The binder covers a mixed surface on a protein annotated as a predicted 3'-5' exonuclease PolB-like domain-containing protein, from Candidatus Woesearchaeota. Acidic strand residues lie near a hydrophobic patch, bordered by short helices and a loop rich in glycine and basic side chains.

Target sequence: MYLILDIETAPLESLNSEGKPEDALSPITGRVIAIGMRWRDEERIIMDPNEKKMLSEFWSELRAFSNSYPNFRLVGFNVIDFDMYFLINRSLHHNVKILRLGRNSFLDLREHVTLFRPYRKGGSLIDYARLIGVEGKYEAIEGRQIPGLWKEGRIEDIRAYLSSDLRITQVLLEQCIGIGLIET

Starting binder, the first lead: MNVLQRFIAAVEDPEERESAANIYERGRAEGESSMDIDHAGYIYAIKYDSTSVLDLANDAHDGLEEEAAQ

This is the structural model for those sequences.
């Protein structure tokens, strides 16, 4: 079973008008504002003003998923270095109990499509979406605009953006399996 | 204007250019490590799908490698 994970983040409210889009990208200066999960035809997006509550819900749901699918793979694009790192450190801040996963439970698509080359070798998710002919990132929104949408309370636009990225990531995984880059 | 400032100035979008300046120039002025600055640049480019910041990050990374080798 493959569980697709992607998150959205925003600068901490304590930064007020000084918060910049790049502040959203560190768990020191940012918070999680949306957690997206997709498996088969199912989708779950957690959004809550209370970061501690949304993190607690995520880990509880991940634990239940792990019990149902003990050999699942957690899949994302740069998911180890960004999404899981971010979730763990925000959970440390809030004293929220996590589910510790072994390295073999992760499947980071970026590592595979770049053949484990350093960061500088390869592109972003949009580049790989174009490579495989999947057009349809939520065209009204660029990723760096997400912090601004959060400040404006545009929750449904953030949800739609995240849902689109989850779907694109799943298609990329399926194509990587189909060509034999990723073994099942 | 030094080489890094020229790379940042080549970022066409004003908002991305401001973010790049904050990551690279402010980070150096505040004493962040070359590795932390490099990592922050790549995270921005990858998470926000920024081709121009990815190009900047690659150029800056090559410069950091040259400095480390000296």
């Amino acid at each position: 079973m493959y569980l697709i994970l992607d998150i959205e983040t925003a600068p901490l409210e304590s930064l007020n008008s000084e918060g910049k889009p790049e502040d959203a990208l560190s768990p020191i200066t940012g918070r999680v504002i949306a957690i997206g999960m997709r498996w088969r035809d199912e989708e779950r997006i957690i959004m809550d003003p209370n970061e501690k509550k949304m993190l607690s819900e995520f880990w509880s749901e991940l634990r239940a998923f792990s019990n149902s699918y003990p050999n699942f793979r957690l899949v994302g694009f740069n998911v180890i270095d960004f999404d899981m790192y971010f979730l763990i450190n925000r959970s440390l801040h809030h004293n929220v109990k996590i589910l510790r996963l072994g390295r073999n439970s992760f499947l980071d698509l970026r590592e595979h499509v770049t053949l484990f080359r350093p960061y500088r070798k390869g592109g972003s998710l949009i580049d790989y979406a174009r490579l495989i002919g999947v057009e349809g990132k939520y065209e009204a929104i660029e990723g760096r605009q997400i912090p601004g949408l959060w400040k404006e309370g545009r929750i449904e636009d953030i949800r739609a953006y995240l849902s689109s990225d989850l779907r694109i990531t799943q298609v990329l995984l399926e194509q990587c399996i189909g060509i034999g880059l990723i073994e099942t | 204007m030094n080489v890094l400032q020229r790379f940042i100035a080549a970022v066409e979008d004003p908002e991305e250019r401001e973010s790049a300046a904050n990551i690279y120039e402010r980070g150096r002025a505040e004493g962040e490590s070359s590795m932390d600055i490099d990592h922050a640049g790549y995270i921005y480019a990858i998470k926000y799908d920024s081709t121009s910041v990815l190009d900047l990050a690659n150029d800056a990374h090559d410069g950091l490698e040259e400095e480390a080798a000296q």

All structures and outcomes here are computed, not measured. Mutations are always in the binder.

## Design 1

What happens with lysine in place of His39, asparagine in place of Ile46 and aspartate in place of Asn58? His39 hydrogen-bonds to target Asp81 and Tyr119, Ile46 packs against target Phe77, Asn78, Arg110 and Tyr119, and Asn58 rests on target Arg120.

Predicted affinity holds level, and the lead stays. Lys39 pairs with target Asp81, Asp58 with target Arg120 and Lys121, and Asn46 hydrogen-bonds to the target's Leu125 backbone. Polar gains may offset lost packing.

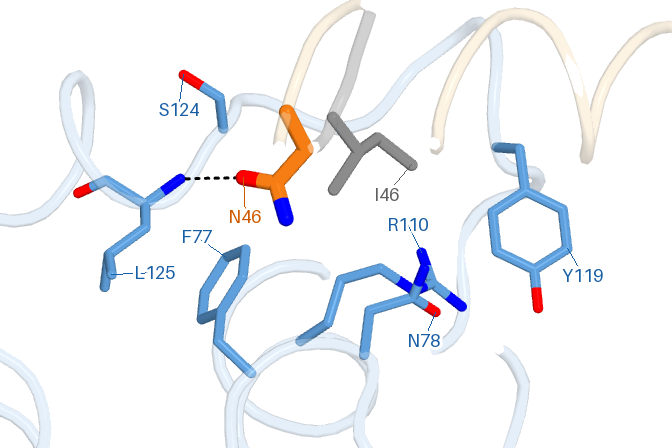
Asparagine in place of Ile46 near target Phe77 and Leu125, with the old side chain gray, the new orange and target residues blue. The close-ups each come from a single predicted structure, whose polar contacts are dashed; the text counts only contacts that most of the models share.

## Design 2

How does the current lead respond to valine in place of Glu15, tyrosine in place of Asp49 and glutamate in place of Leu54? Glu15 pairs with target Arg144, Asp49 with target Lys137, and Leu54 grazes target Gly122 and Gly123.

Predicted affinity falls sharply, with no reliable pose. Asp49 also hydrogen-bonds to the target's Leu125 and Ile126 backbone, so its loss is one plausible cause.

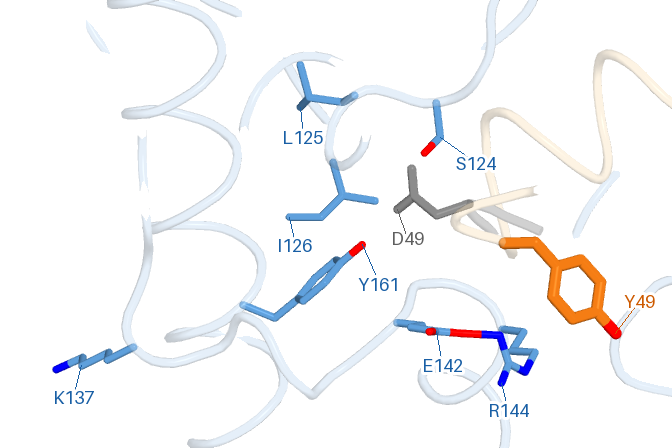
Tyrosine in place of Asp49, near target Leu125, Ile126 and Lys137.

## Design 3

What does aspartate in place of Asn58, which rests on target Arg120, do alone?

The predicted effect is neutral. Asp58 only brushes target Lys121, so a nearby opposite charge does not guarantee a salt bridge.

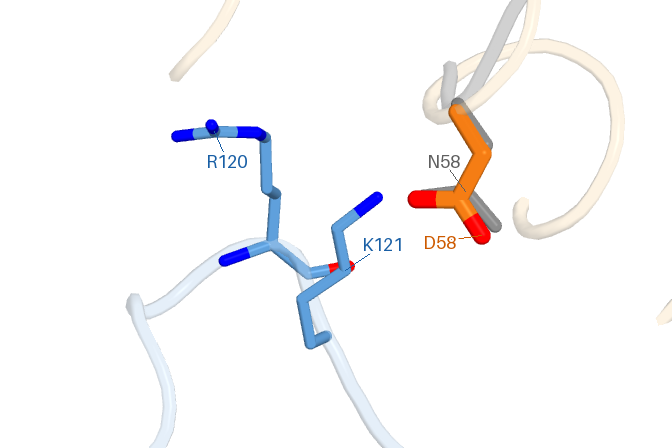
Aspartate in place of Asn58, near target Arg120 and Lys121.

## Design 4

Does aspartate in place of Ser33, a loop residue without steady target contact, matter?

Predicted affinity is essentially unchanged. Asp33 likewise stays clear of the target, which probably explains why.

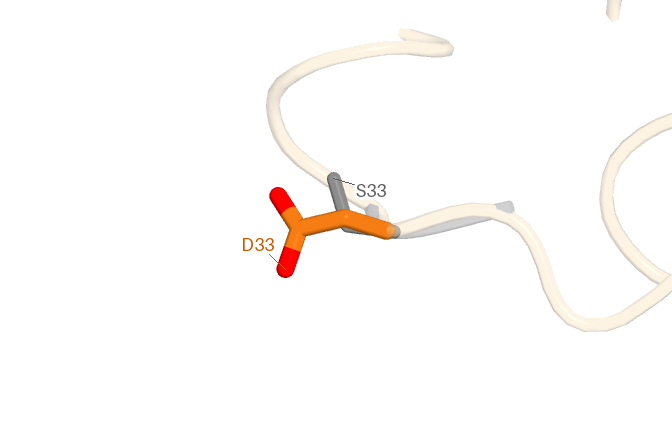
Aspartate in place of Ser33, with no target residue close enough to draw.

## Design 5

What follows from tyrosine in place of Ser19, which hydrogen-bonds to target Glu22?

The mutation is predicted to destabilize the complex severely, leaving its arrangement uncertain. The ring may be too bulky for a site that serine fits.

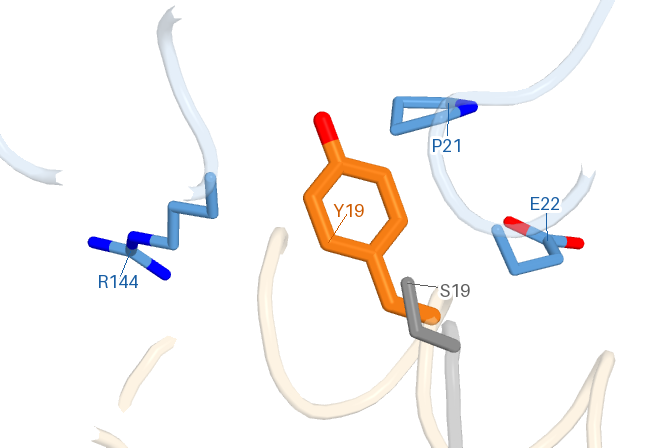
Tyrosine in place of Ser19, near target Pro21, Glu22 and Arg144.

## Design 6

What about lysine in place of Ser19, isoleucine in place of His39 and tyrosine in place of His61? The originals touch the target at Glu22, at Asp81 and Tyr119, and at Arg120, respectively.

Predicted affinity decreases steeply, and no dependable pose emerges. Crowding at position 19 could contribute, as could isoleucine's inability to hydrogen-bond with target Asp81.

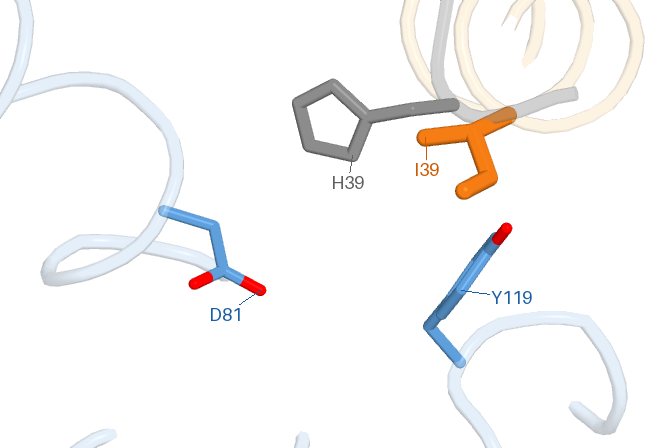
Isoleucine in place of His39, near target Asp81 and Tyr119.

## Design 7

Tyr44 packs against target Glu22 and Leu25. What does glutamine in place of Tyr44 do?

The predicted effect is strongly negative, with no settled binding mode. A flexible amide probably cannot replace the ring's broad hydrophobic face.

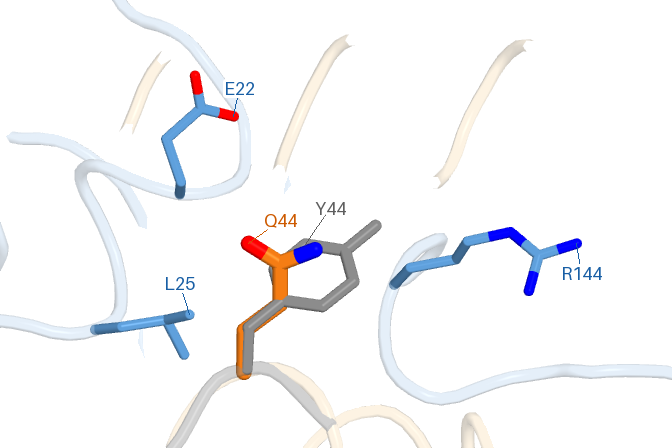
Glutamine in place of Tyr44, near target Glu22 and Leu25.

## Design 8

How do threonine in place of Ile46, glutamine in place of Tyr48 and methionine in place of Leu54 fare? Ile46 sits against target Phe77 and its neighbors, Tyr48 against target Pro21, Leu25, Gly143 and Arg144, and Leu54 skims the target's glycine loop.

Predicted affinity falls a long way, and the binder cannot be placed confidently. Design 1 tolerates a polar residue at 46, making the lost Tyr48 ring a reasonable, unproven suspect.

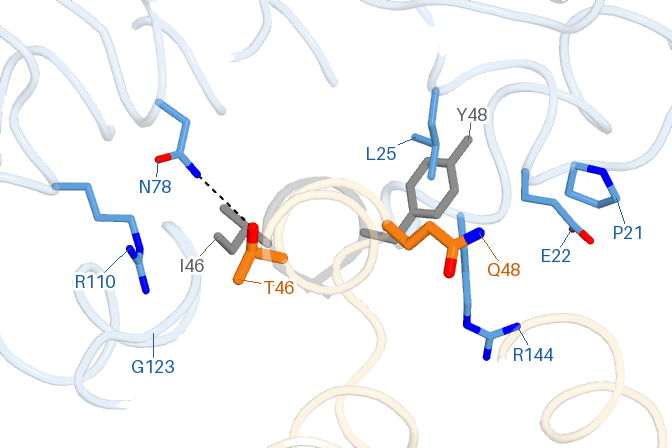
Glutamine in place of Tyr48 and threonine in place of Ile46, near target Pro21, Leu25, Asn78 and Arg110.

## Design 9

What comes of leucine in place of Tyr42, tryptophan in place of Ala45 and tyrosine in place of Asp49? Tyr42 lies against target Tyr119 and Arg120, Ala45 grazes target Ser124, and Asp49 hydrogen-bonds to that serine and the following backbone.

Together they are predicted to destabilize the complex greatly, with no trustworthy pose. The added rings may crowd the target around Ser124 while Asp49's bonds are lost.

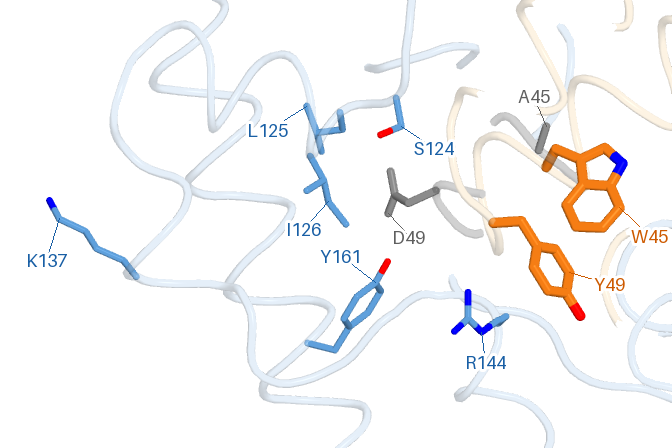
Tyrosine in place of Asp49 and tryptophan in place of Ala45, near target Ser124, Leu125 and Ile126.

## Design 10

What results from methionine in place of Ala20, arginine in place of Asp55 and aspartate in place of Asn58? Of the originals, only Asn58 steadily touches the target, at Arg120.

Predicted affinity rises, and this becomes the current lead. Asp58 pairs with target Lys121, while Met20 and Arg55 make no steady contact. Elsewhere, binder Arg26 pairs with target Asp23 and binder Thr51 hydrogen-bonds to target Asp127, though some other contacts lapse. Asp58 alone is neutral, so the other mutations or the combination presumably matter.

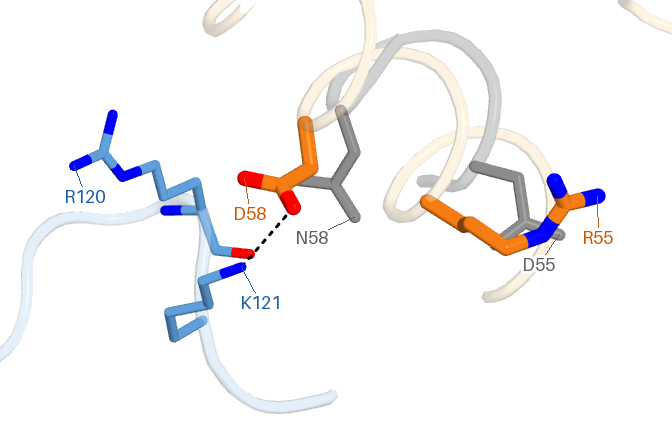
Aspartate in place of Asn58 and arginine in place of Asp55, with target Arg120 and Lys121.

## Design 11

Leu54 now packs against target Gly123. What is the effect of phenylalanine in place of Leu54?

Predicted affinity decreases drastically, and the pose becomes unreliable. A rigid ring may fit poorly against the loop's backbone.

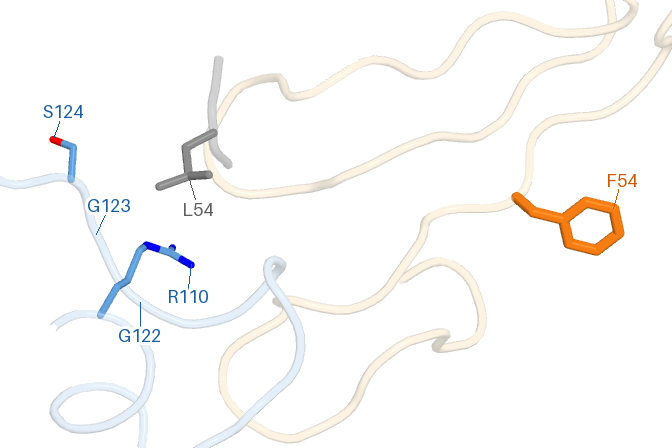
Phenylalanine in place of Leu54, overlaid on the lead's pose near target Arg110 and Gly123.

## Design 12

And leucine in place of Asp38, which has no steady target contact?

This is predicted to stabilize the complex, and it joins the current lead. Leu38 makes no steady contact either. Binder Glu16 regains its salt bridge with target Arg144, while Asp58 loses its own with target Lys121. The contacts do not explain the gain, though leucine may favor the binder's helix.

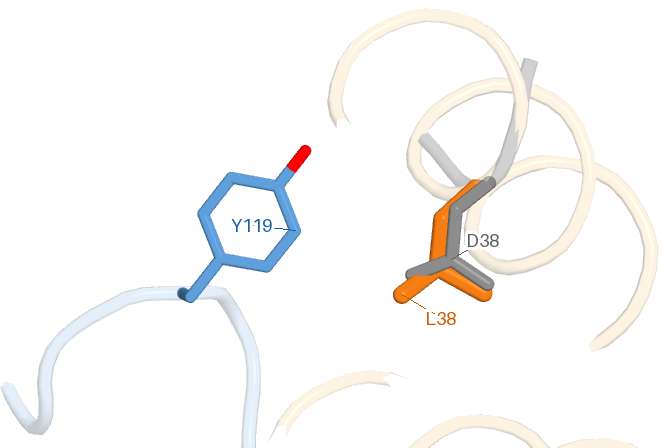
Leucine in place of Asp38, with target Tyr119.

## Design 13

What happens with phenylalanine in place of Tyr44, which now rests on target Leu25?

Predicted affinity barely moves, so the lead keeps tyrosine. Phe44 packs against target Glu22 and Leu25. Together with design 7, this suggests that the ring matters and the hydroxyl is dispensable.

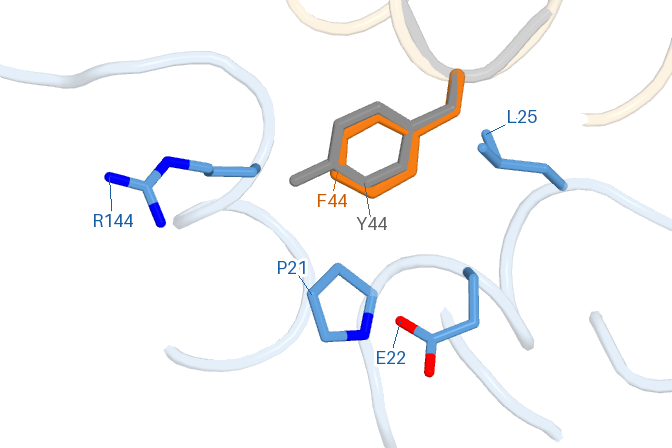
Phenylalanine in place of Tyr44, near target Glu22 and Leu25.

## Design 14

How do isoleucine in place of Lys47, phenylalanine in place of Tyr48 and asparagine in place of Asp58 perform? Lys47 forms salt bridges with target Asp6 and Glu8, Tyr48 hydrogen-bonds to the target's Pro21 backbone, and Asp58 leans on target Lys121.

The predicted effect is negative. Ile47 still packs against target Leu25 and Phe82, and Phe48 keeps the ring contacts, but both lose their polar bonds. Asn58 hardly reaches the target. Leaving the acidic pair without a partner is a likely cost, though no mutation is isolated.

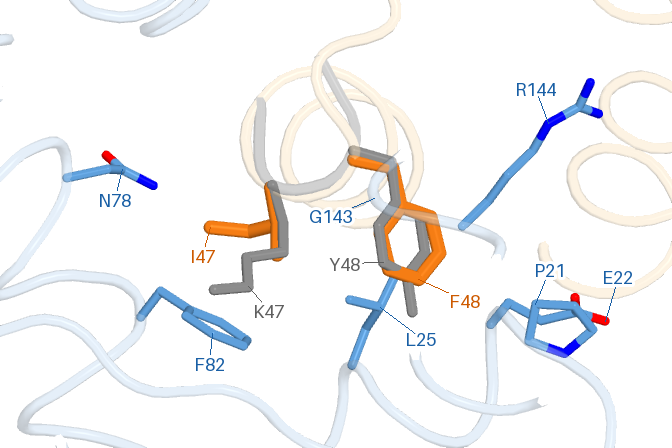
Phenylalanine in place of Tyr48 and isoleucine in place of Lys47, near target Pro21, Leu25 and Phe82.

## Design 15

What about threonine in place of Asn22, glutamate in place of Leu38 and lysine in place of Leu54? Binder Asn22 hydrogen-bonds to target Glu22, Leu38 lacks steady contact, and Leu54 packs against target Gly123 and Ser124.

Predicted affinity falls heavily, without a credible pose. Glu38 restores an acid whose removal helped, and Lys54 may be repelled by target Arg110, but their shares are unknown.

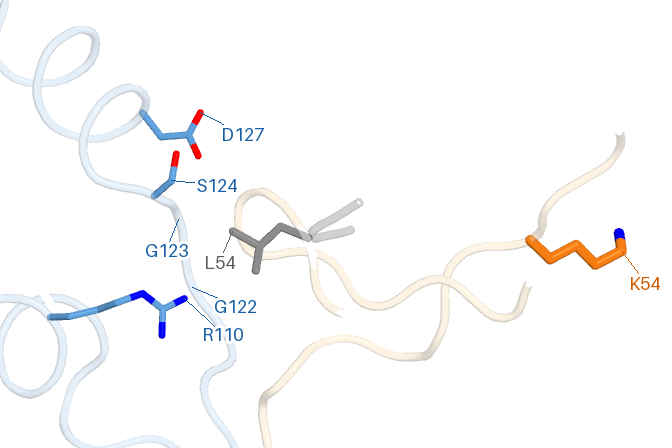
Lysine in place of Leu54, overlaid on the lead's pose near target Arg110, Gly123 and Ser124.

## Design 16

With Leu38 present, what does phenylalanine in place of Leu54 do against target Gly123 and Ser124?

Predicted affinity decreases, although a pose survives this time. Phe54 reaches target Arg110 and Lys121 through Gly123, while binder Asp49 loses its hydrogen bond to the target's Leu125 backbone. The ring may disturb a more valuable neighboring interaction.

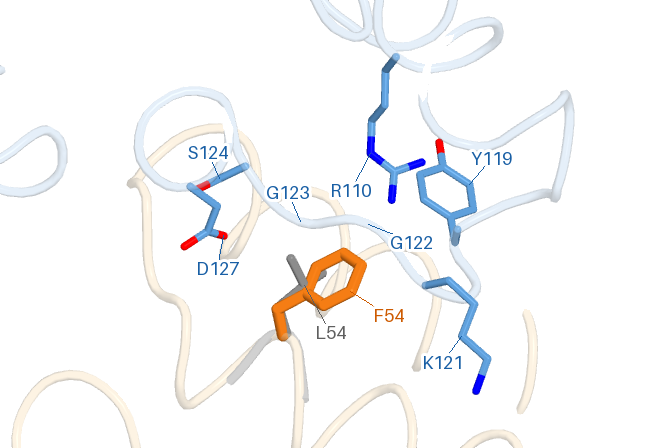
Phenylalanine in place of Leu54, near target Arg110, Lys121, Gly122 and Gly123.

## Design 17

What follows from histidine in place of Asn22, tyrosine in place of Ile43 and tryptophan in place of Ile46? Asn22 bonds to target Glu22, Ile43 packs against target Leu25 and Phe82, and Ile46 against target Phe77, Asn78 and Arg110.

The set is predicted to destabilize the complex. His22 keeps the hydrogen bond, but Tyr43 leaves the hydrophobic patch for target Asp81, which binder His39 releases. Trp46 touches target Arg110 and Tyr119, losing Phe77 and Asn78. The rings are probably too large for the isoleucines' niches.

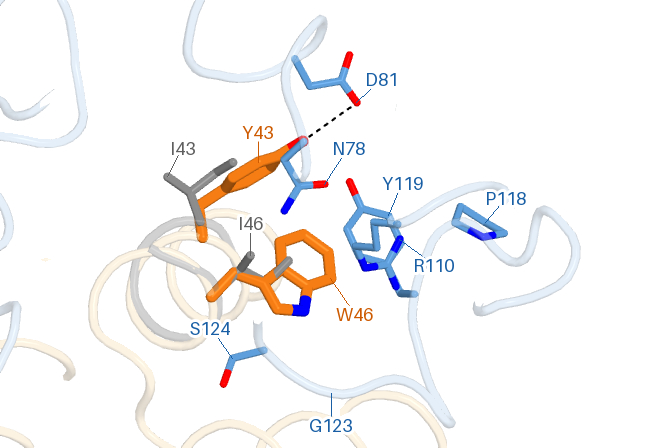
Tryptophan in place of Ile46 and tyrosine in place of Ile43, near target Asp81, Arg110 and Tyr119.

## What the target wants

The best is design 12, carrying Met20, Leu38, Arg55 and Asp58, with a confidently modelled interface and predicted affinity far above the start.

Final binder: MNVLQRFIAAVEDPEERESMANIYERGRAEGESSMDILHAGYIYAIKYDSTSVLRLADDAHDGLEEEAAQ

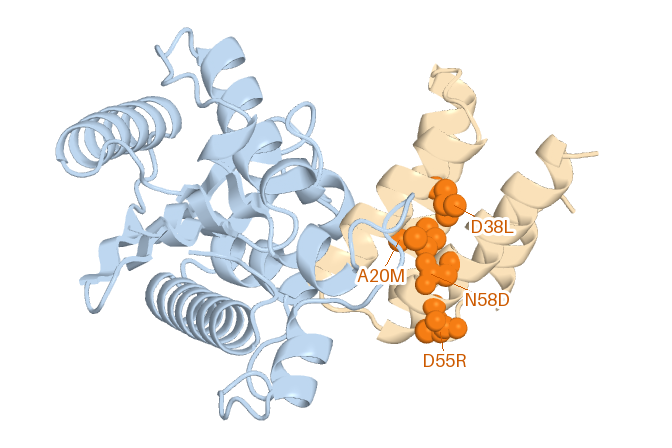
The final complex, with the target pale blue, the binder pale orange and the changed side chains as orange spheres.

The predictions favor preserving the binder's third helix and the loop after it. Single mutations support an aromatic ring at 44 against target Leu25, small serine over tyrosine at 19 beside target Glu22, and leucine over phenylalanine at 54 along the glycine loop. They also favor leucine over aspartate at 38, outside the steady contacts.

Evidence from combined mutations is less certain. It favors compact side chains at 43 and 46, lysine at 47 for target Asp6 and Glu8, tyrosine at 48 against target Pro21, and aspartate at 49 for the target's Leu125 and Ile126 backbone. The modelled interface also sets binder acids at 13, 15 and 16 around target Arg144. Avoid crowding the close-fitting sites, removing the ring at 44, or stripping polar partners from the target's charges and exposed backbone.